The target was a KTSC domain-containing protein from Solirubrobacter: MTTSTTSTRELAHRRNDGLDIRLLWDAETDRVRVALHDAKTGEGFEVEVGPGERALDVFHHPFAYAAFRDAARKRSREYAGAA

The starting binder was a nanobody (VHH), numbered here sequentially along its chain: DVQLVESGGGVVQPGGSLRLSCVASGYPVSDAIMGWYRQAPGKEREKVAHILPNGGTDYADSAKGRFTISRDESKNTVYLQMNSLRPEDTAAYYCRALGLDYFRRYWGQGTLVTVSS

Computed backbone of the complex, before any changes:
């Protein structure tokens, strides 16, 4: 996997009651994703913003979009390869 | 409606310079990730440079040290200053806007740069 932290740019960040939510853009792949970390449970997930989706909608509704993607709350390591 | 119009392309000798311009309408350039891409004949389109709303810039390795992306918000225009041009820089150059609200991509029609002796 060639995900490089040096090419990733944080476009927005919000924190709400233990949830840490970031909107990220990868300058090399031109992909946009939302990363959520829940400090209370130690769990998190990422949701890529797909064709036809509004990035701010995903950023504000990460759980809904994760559920729509057959979301894995940390159980599917294969999701990192499905991008 | 968002429109991007590139200009400034032309024919130049190796070692020469050109400045490309991209005039945007319908979207403020300060609210988008603005970028330049290029496509040489028979090749895939590739990144050249980006400028973020906060002014941060990113460059492809082939452009670093020779090309500078900048913008003028009062004219809603993005520039690519290209110095020390080489024959391998010959390509159609495209301006792109990536809007931050919807991450919708808008492309110009391109301006041709030919570097030849």
């Amino acid at each position: 996997m060639t995900t490089s932290t040096t090419s990733t740019r944080e476009l927005a960040h919000r924190r709400n009651d233990g949830l840490d939510i970031r909107l990220l853009w990868d300058a090399e792949t031109d992909r946009v994703r939302v990363a959520l970390h829940d400090a209370k449970t130690g769990e998190g997930f990422e949701v890529e913003v797909g064709p036809g989706e509004r990035a701010l909608d995903v950023f504000h509704h990460p759980f809904a979009y994760a559920a729509f993607r057959d979301a894995a709350r940390k159980r599917s390591r294969e999701y990192a390869g499905a991008a | 409606d968002v429109q991007l119009v590139e200009s400034g392309g032309g024919v130049v000798q190796p070692g020469g310079s050109l400045r490309l311009s991209c005039v945007a309408s319908g979207y403020p350039v300060s609210d988008a990730i603005m970028g330049w891409y290029r496509q040489a004949p028979g090749k895939e389109r590739e990144k050249v440079a980006h400028i973020l709303p906060n002014g941060g810039t990113d460059y492809a390795d082939s452009a670093k040290g020779r090309f500078t992306i900048s913008r003028d918000e009062s004219k809603n225009t993005v520039y690519l200053q290209m110095n020390s041009l080489r024959p391998e820089d010959t390509a159609a150059y495209y301006c792109r806007a990536l809007g931050l609200d919807y991450f919708r991509r808008y492309w110009g029609q391109g301006t041709l740069v030919t570097v030849s002796s």

The site on the target comprised strand residues R9, E10, L11, W25, D30 and V32, loop residues A27 and V49 through R54, and the helix residue A55. It mixed hydrophobic side chains with charges of both signs. All structures and outcomes described here were computed by predicting each complex and scoring its interface, and none was measured. Each variant was made from the best design so far, called the parent, and compared with it. The first parent was the starting nanobody, which could not be placed on the target with confidence.

L52K, in the binder's CDR2, scored below the parent. It exchanged a hydrophobic side chain for a long, positively charged one. Neither design had a reliable binding position, so no particular contact could account for the difference, and L52 was kept.

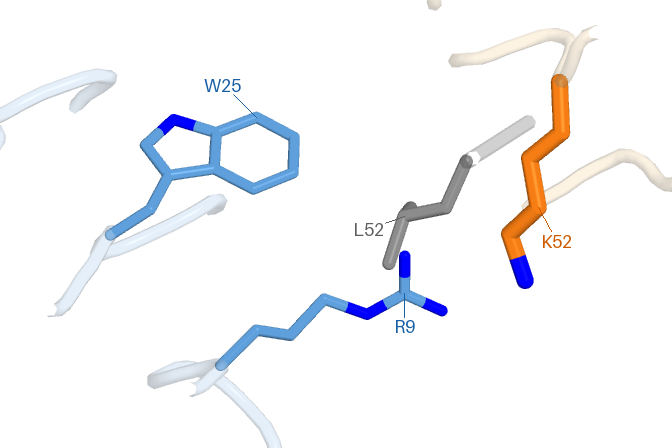
L52K is shown with target R9 and W25, with the old side chain in gray, the new one in orange and target residues in blue. Only one of the repeated predictions is pictured each time, with dashes for its possible hydrogen bonds; only those that persist from model to model count as bonds in the text.

R96Y, at the base of CDR3, gave a predicted loss. An aromatic ring took the place of a positive charge, but the placement of the nanobody remained uncertain and offered no explanation. Arginine stayed.

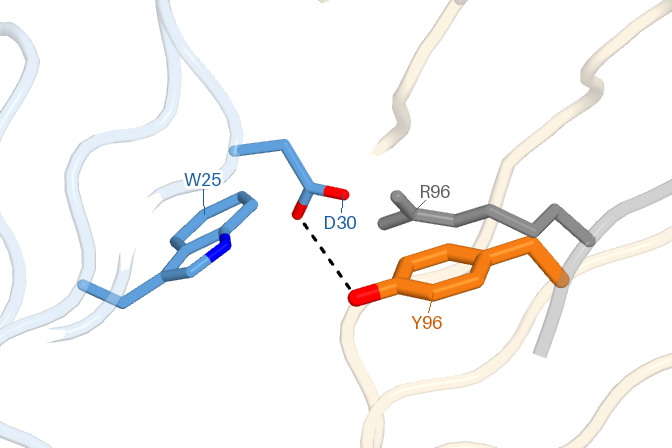
R96Y is shown near target W25 and D30.

The CDR2 change H50L was inferior by the score. Leucine removed the ring and the hydrogen-bonding ability of histidine. Whether either mattered could not be read from such uncertain complexes, and the change was dropped.

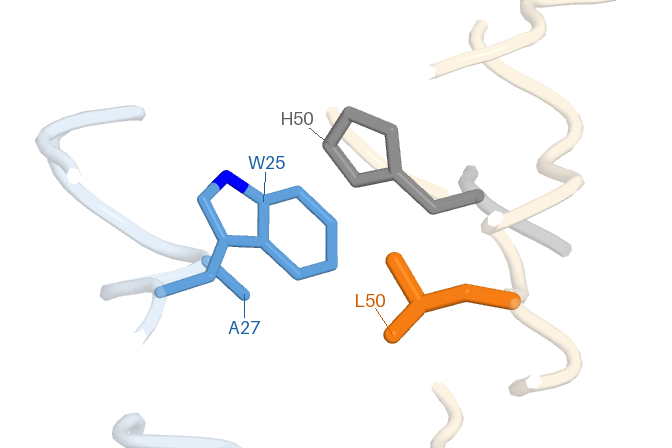
H50L is drawn with target W25 and A27.

I33W, in CDR1, also scored below the parent. Tryptophan offers much more surface to bury than isoleucine, but it needs more room too. Here it produced no dependable binding mode, and I33 remained.

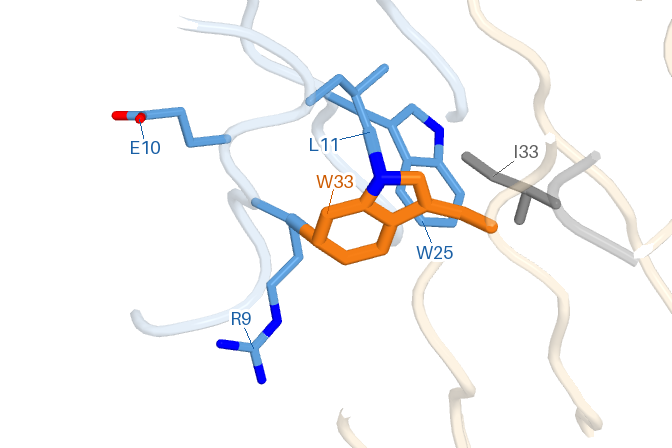
I33W appears beside target R9, E10, L11 and W25.

L100K, in CDR3, brought a predicted loss. With a positive charge in place of leucine, the model still failed to settle the nanobody on the target, leaving no trustworthy contacts to compare.

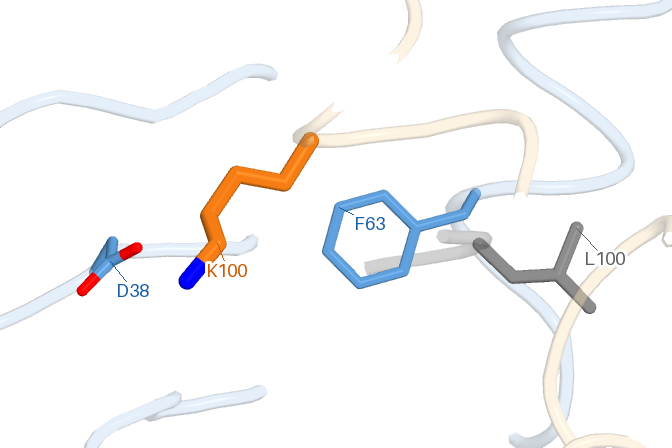
L100K is shown near target D38 and F63, with the old binder laid onto the new pose.

L100E put the opposite charge at the same position and was inferior to the parent as well. Its placement was again unresolved. That both charges fared poorly hinted at a preference for a nonpolar side chain, although this was weak evidence without a reliable structure. L100 was retained.

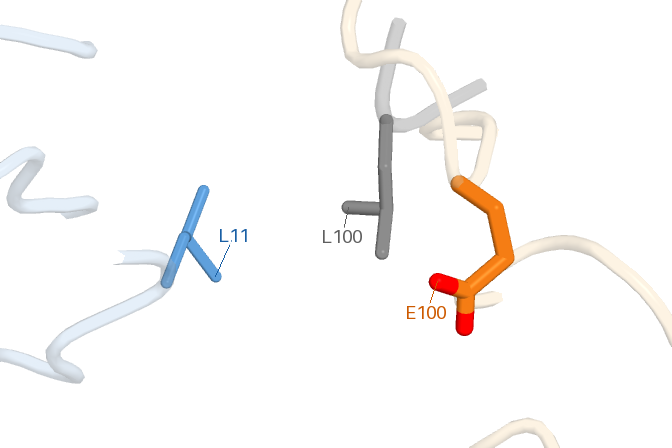
L100E is shown with target L11.

D101S and F103N, made together in CDR3, gave a large predicted gain. The nanobody now took up a defined position. Its N103 hydrogen-bonded to the backbone of target V49 and G50 and rested against V49, while S101 only grazed target E53, R54 and A55. Loops often leave backbone groups free, and the amide of asparagine can pair with them as phenylalanine cannot. Removing the negative charge of D101 near target E53 may also have helped. Neither change was tested alone, so the credit belonged to the pair, and this variant became the parent.

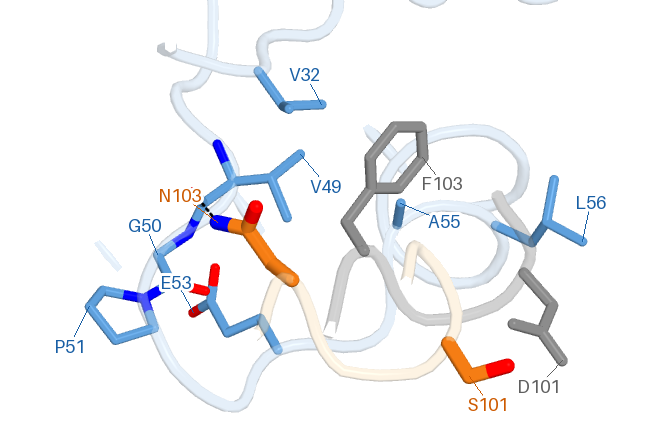
F103N and D101S are shown among target V32, V49, G50, P51, E53, A55 and L56.

D58E in CDR2, combined with Y102W in CDR3, scored far below the new parent. Binder D58 had lain against target R9 and formed a salt bridge with it, and the longer glutamate kept the bridge but lost the packing. Binder Y102 had made a backbone-to-backbone hydrogen bond with target G52, packed against G52 and R54, and hydrogen-bonded to R54. Tryptophan kept only the packing against R54. Elsewhere, binder L52 lost contact with target L11. The larger side chains may have shifted the nanobody on the site, but their effects could not be separated, and both were discarded.

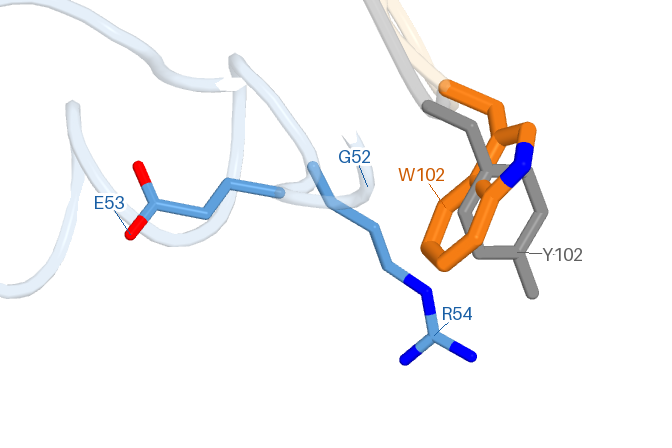
Y102W is shown with target G52, E53 and R54.

Y102N on its own was superior by the score. Asparagine gave up the tyrosine's packing and its hydrogen bond to target R54, but preserved the backbone bond to G52. Meanwhile, binder L100 gained packing against target A55. A smaller side chain plausibly let CDR3 sit closer to the target, which would make the backbone at 102 more valuable than a ring there. The change was carried forward.

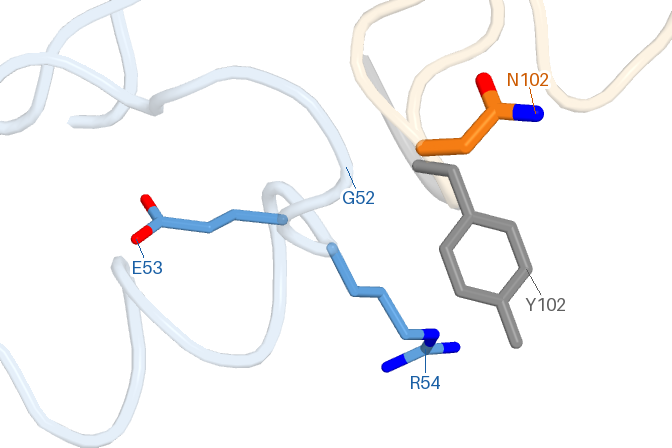
Y102N is drawn against target G52, E53 and R54.

R96Y, tried again on this parent, scored below it. This time there were contacts to read. Binder R96 had formed a salt bridge with target D30, whereas tyrosine hydrogen-bonded to D30 and packed against it. A neutral hydroxyl was probably a poorer partner for the carboxylate than a positively charged group, so R96 stayed.

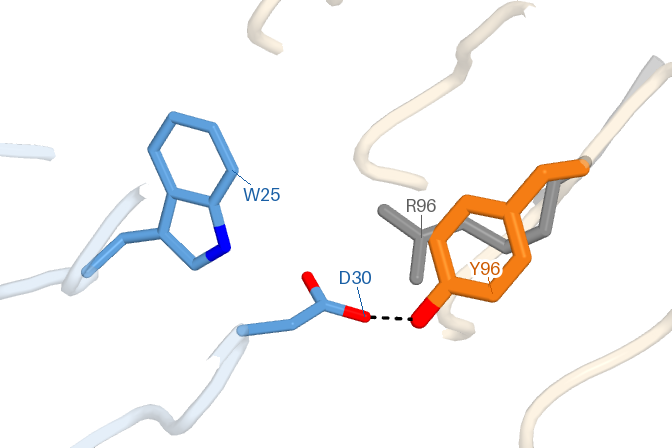
R96Y is shown on the updated parent with target W25 and D30.

R105L, near the end of CDR3, caused a large predicted loss. The binder's arginine had held target D30 through both a salt bridge and a hydrogen bond to its backbone. Leucine merely lay against D30. Covering an acidic residue with a nonpolar group, while taking away a charged partner, was likely to be costly. The change was rejected.

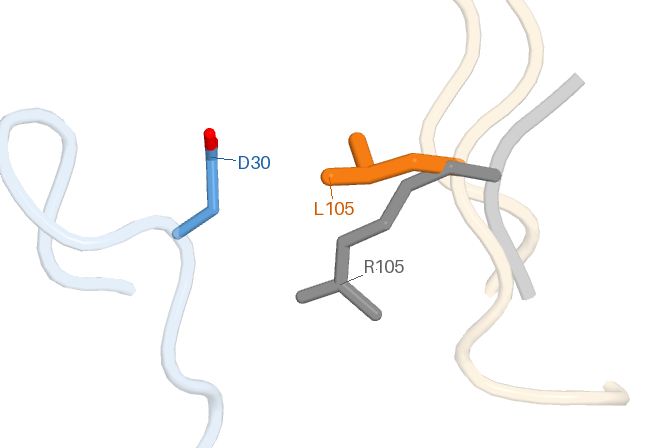
R105L is shown beside target D30.

R104F, one position earlier in CDR3, yielded a predicted gain. Unlike its neighbor, binder R104 had no consistent contact with the target. Phenylalanine packed against target P51 and G52. A proline ring and the exposed backbone of a glycine make a good resting place for a flat aromatic group, so the change appears to have added packing without sacrificing an existing interaction. F104 joined the parent.

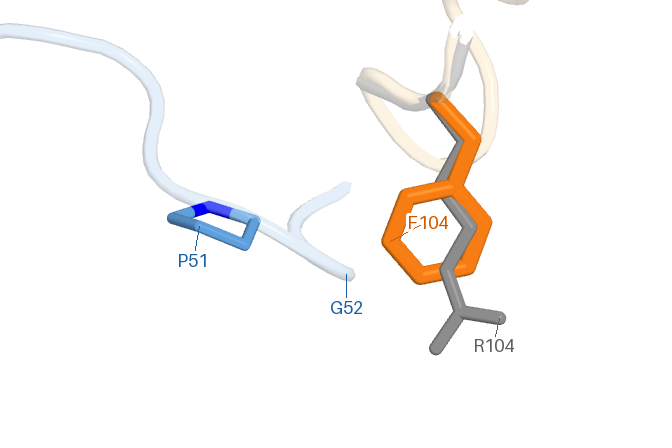
R104F appears with target P51 and G52.

With L100Y in CDR3, the variant was far inferior by the score. Binder L100 had packed against target L11 and A55, and its backbone had hydrogen-bonded to that of A55. With tyrosine, the complex could no longer be modelled with confidence. The ring may have been too bulky for this spot. Together with the earlier, weaker evidence from lysine and glutamate, this suggested a need for a nonpolar side chain of moderate size, and leucine was kept.

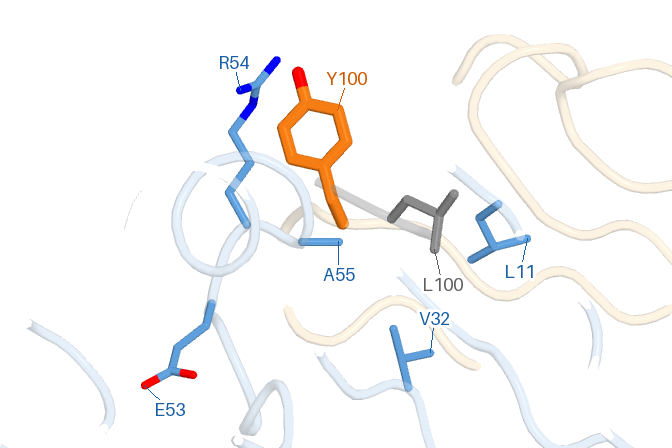
L100Y is shown with target L11, V32, E53, R54 and A55, with the variant laid onto the earlier design's pose.

L52Y in CDR2 and R105Y in CDR3 together scored far below the parent. Binder L52 had sat on the hydrophobic patch formed by target L11 and W25, and R105 had gripped D30. The variant had no reliable placement. Losing the arginine might have been enough, given the result for R105L, so the pair said little about tyrosine at 52. Neither change was adopted.

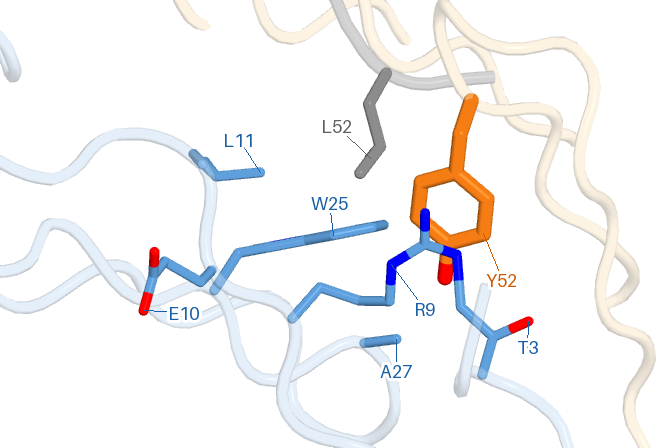
L52Y is drawn with target T3, R9, E10, L11, W25 and A27.

R105N led to a large predicted loss. The parent's salt bridge and backbone hydrogen bond with target D30 gave way to an uncertain complex. Asparagine can donate hydrogen bonds, but it is short and uncharged. Since nonpolar and polar replacements had both scored poorly, the position seemed to depend on the charge and reach of arginine, which remained in place.

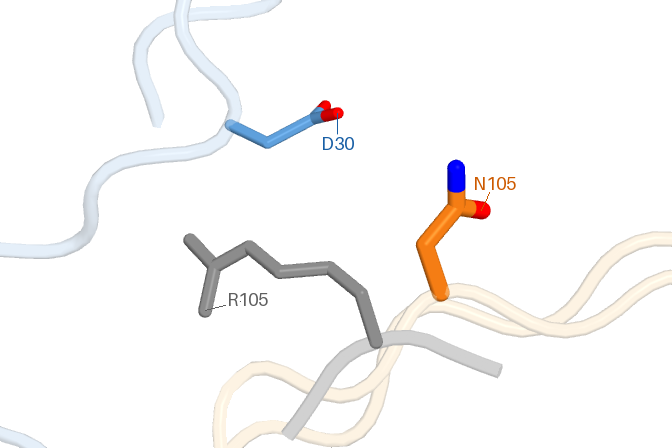
R105N is shown next to target D30.

N103S, in CDR3, was far inferior to the parent by the score. Binder N103 had hydrogen-bonded to the backbone of target V49 and G50 and packed against both residues. Serine lost these contacts and bonded to the backbone of E53 instead. Its shorter side chain probably could not reach the groups that the amide had engaged. This single change supported a role for asparagine itself, beyond the removal of the original phenylalanine, and N103 was kept.

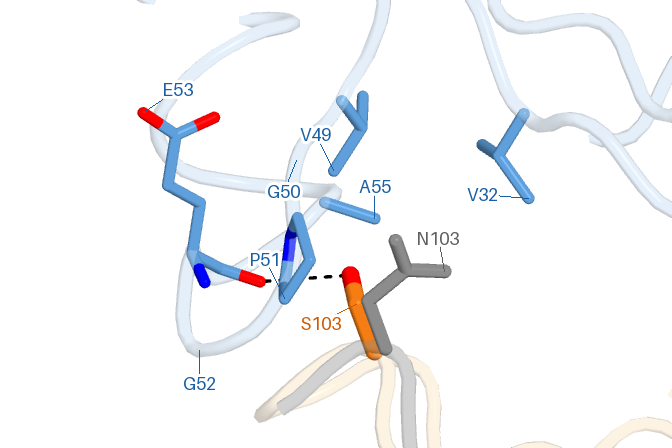
N103S is shown among target V32, V49, G50, P51, G52, E53 and A55.

The best design overall carried D101S, Y102N, F103N and R104F, all in CDR3. It scored far above the starting nanobody and had a confidently predicted interface. Its sequence was: DVQLVESGGGVVQPGGSLRLSCVASGYPVSDAIMGWYRQAPGKEREKVAHILPNGGTDYADSAKGRFTISRDESKNTVYLQMNSLRPEDTAAYYCRALGLSNNFRYWGQGTLVTVSS

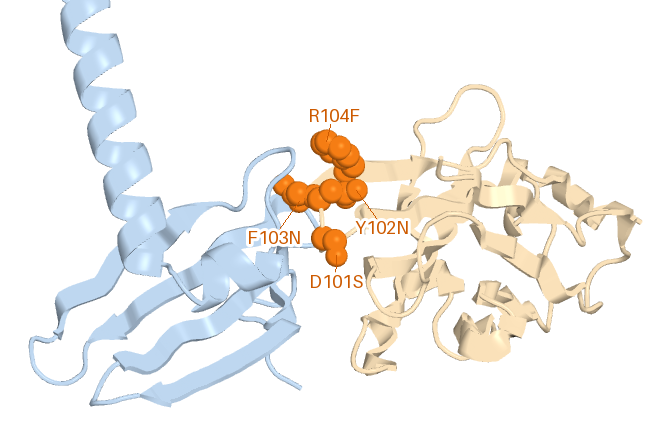
The whole final complex is shown with the target in pale blue, the binder in pale orange and the side chains that differ from the start as orange spheres.

For this target, the predictions favored a CDR3 that followed the backbone from V49 to A55. Asparagine at binder position 103 paired with target V49 and G50, a compact residue at 102 kept a backbone bond to G52, and phenylalanine at 104 covered P51 and G52. Leucine at 100 packed against L11 and A55 while bonding to the A55 backbone. Serine at 101 accompanied a large predicted gain but was never assessed separately.

The modelled interface also matched the target's charges and covered its hydrophobic patch. Binder R96 and R105 formed salt bridges with target D30, and binder D58 formed one with target R9. Binder I33, H50 and L52 lay on target W25, with I33 and L52 also reaching L11, and binder L98 packed against target V32, although these preferences were less well tested. Framework K47 of the binder remained close to the like charge of target R9, a possible weakness that no variant examined.

The predictions argued against neutral replacements for the arginines facing D30, a charged or bulky residue at 100, and shortening asparagine 103 to serine. They favored an added aromatic ring where the old side chain had no steady partner and a flat target surface lay within reach.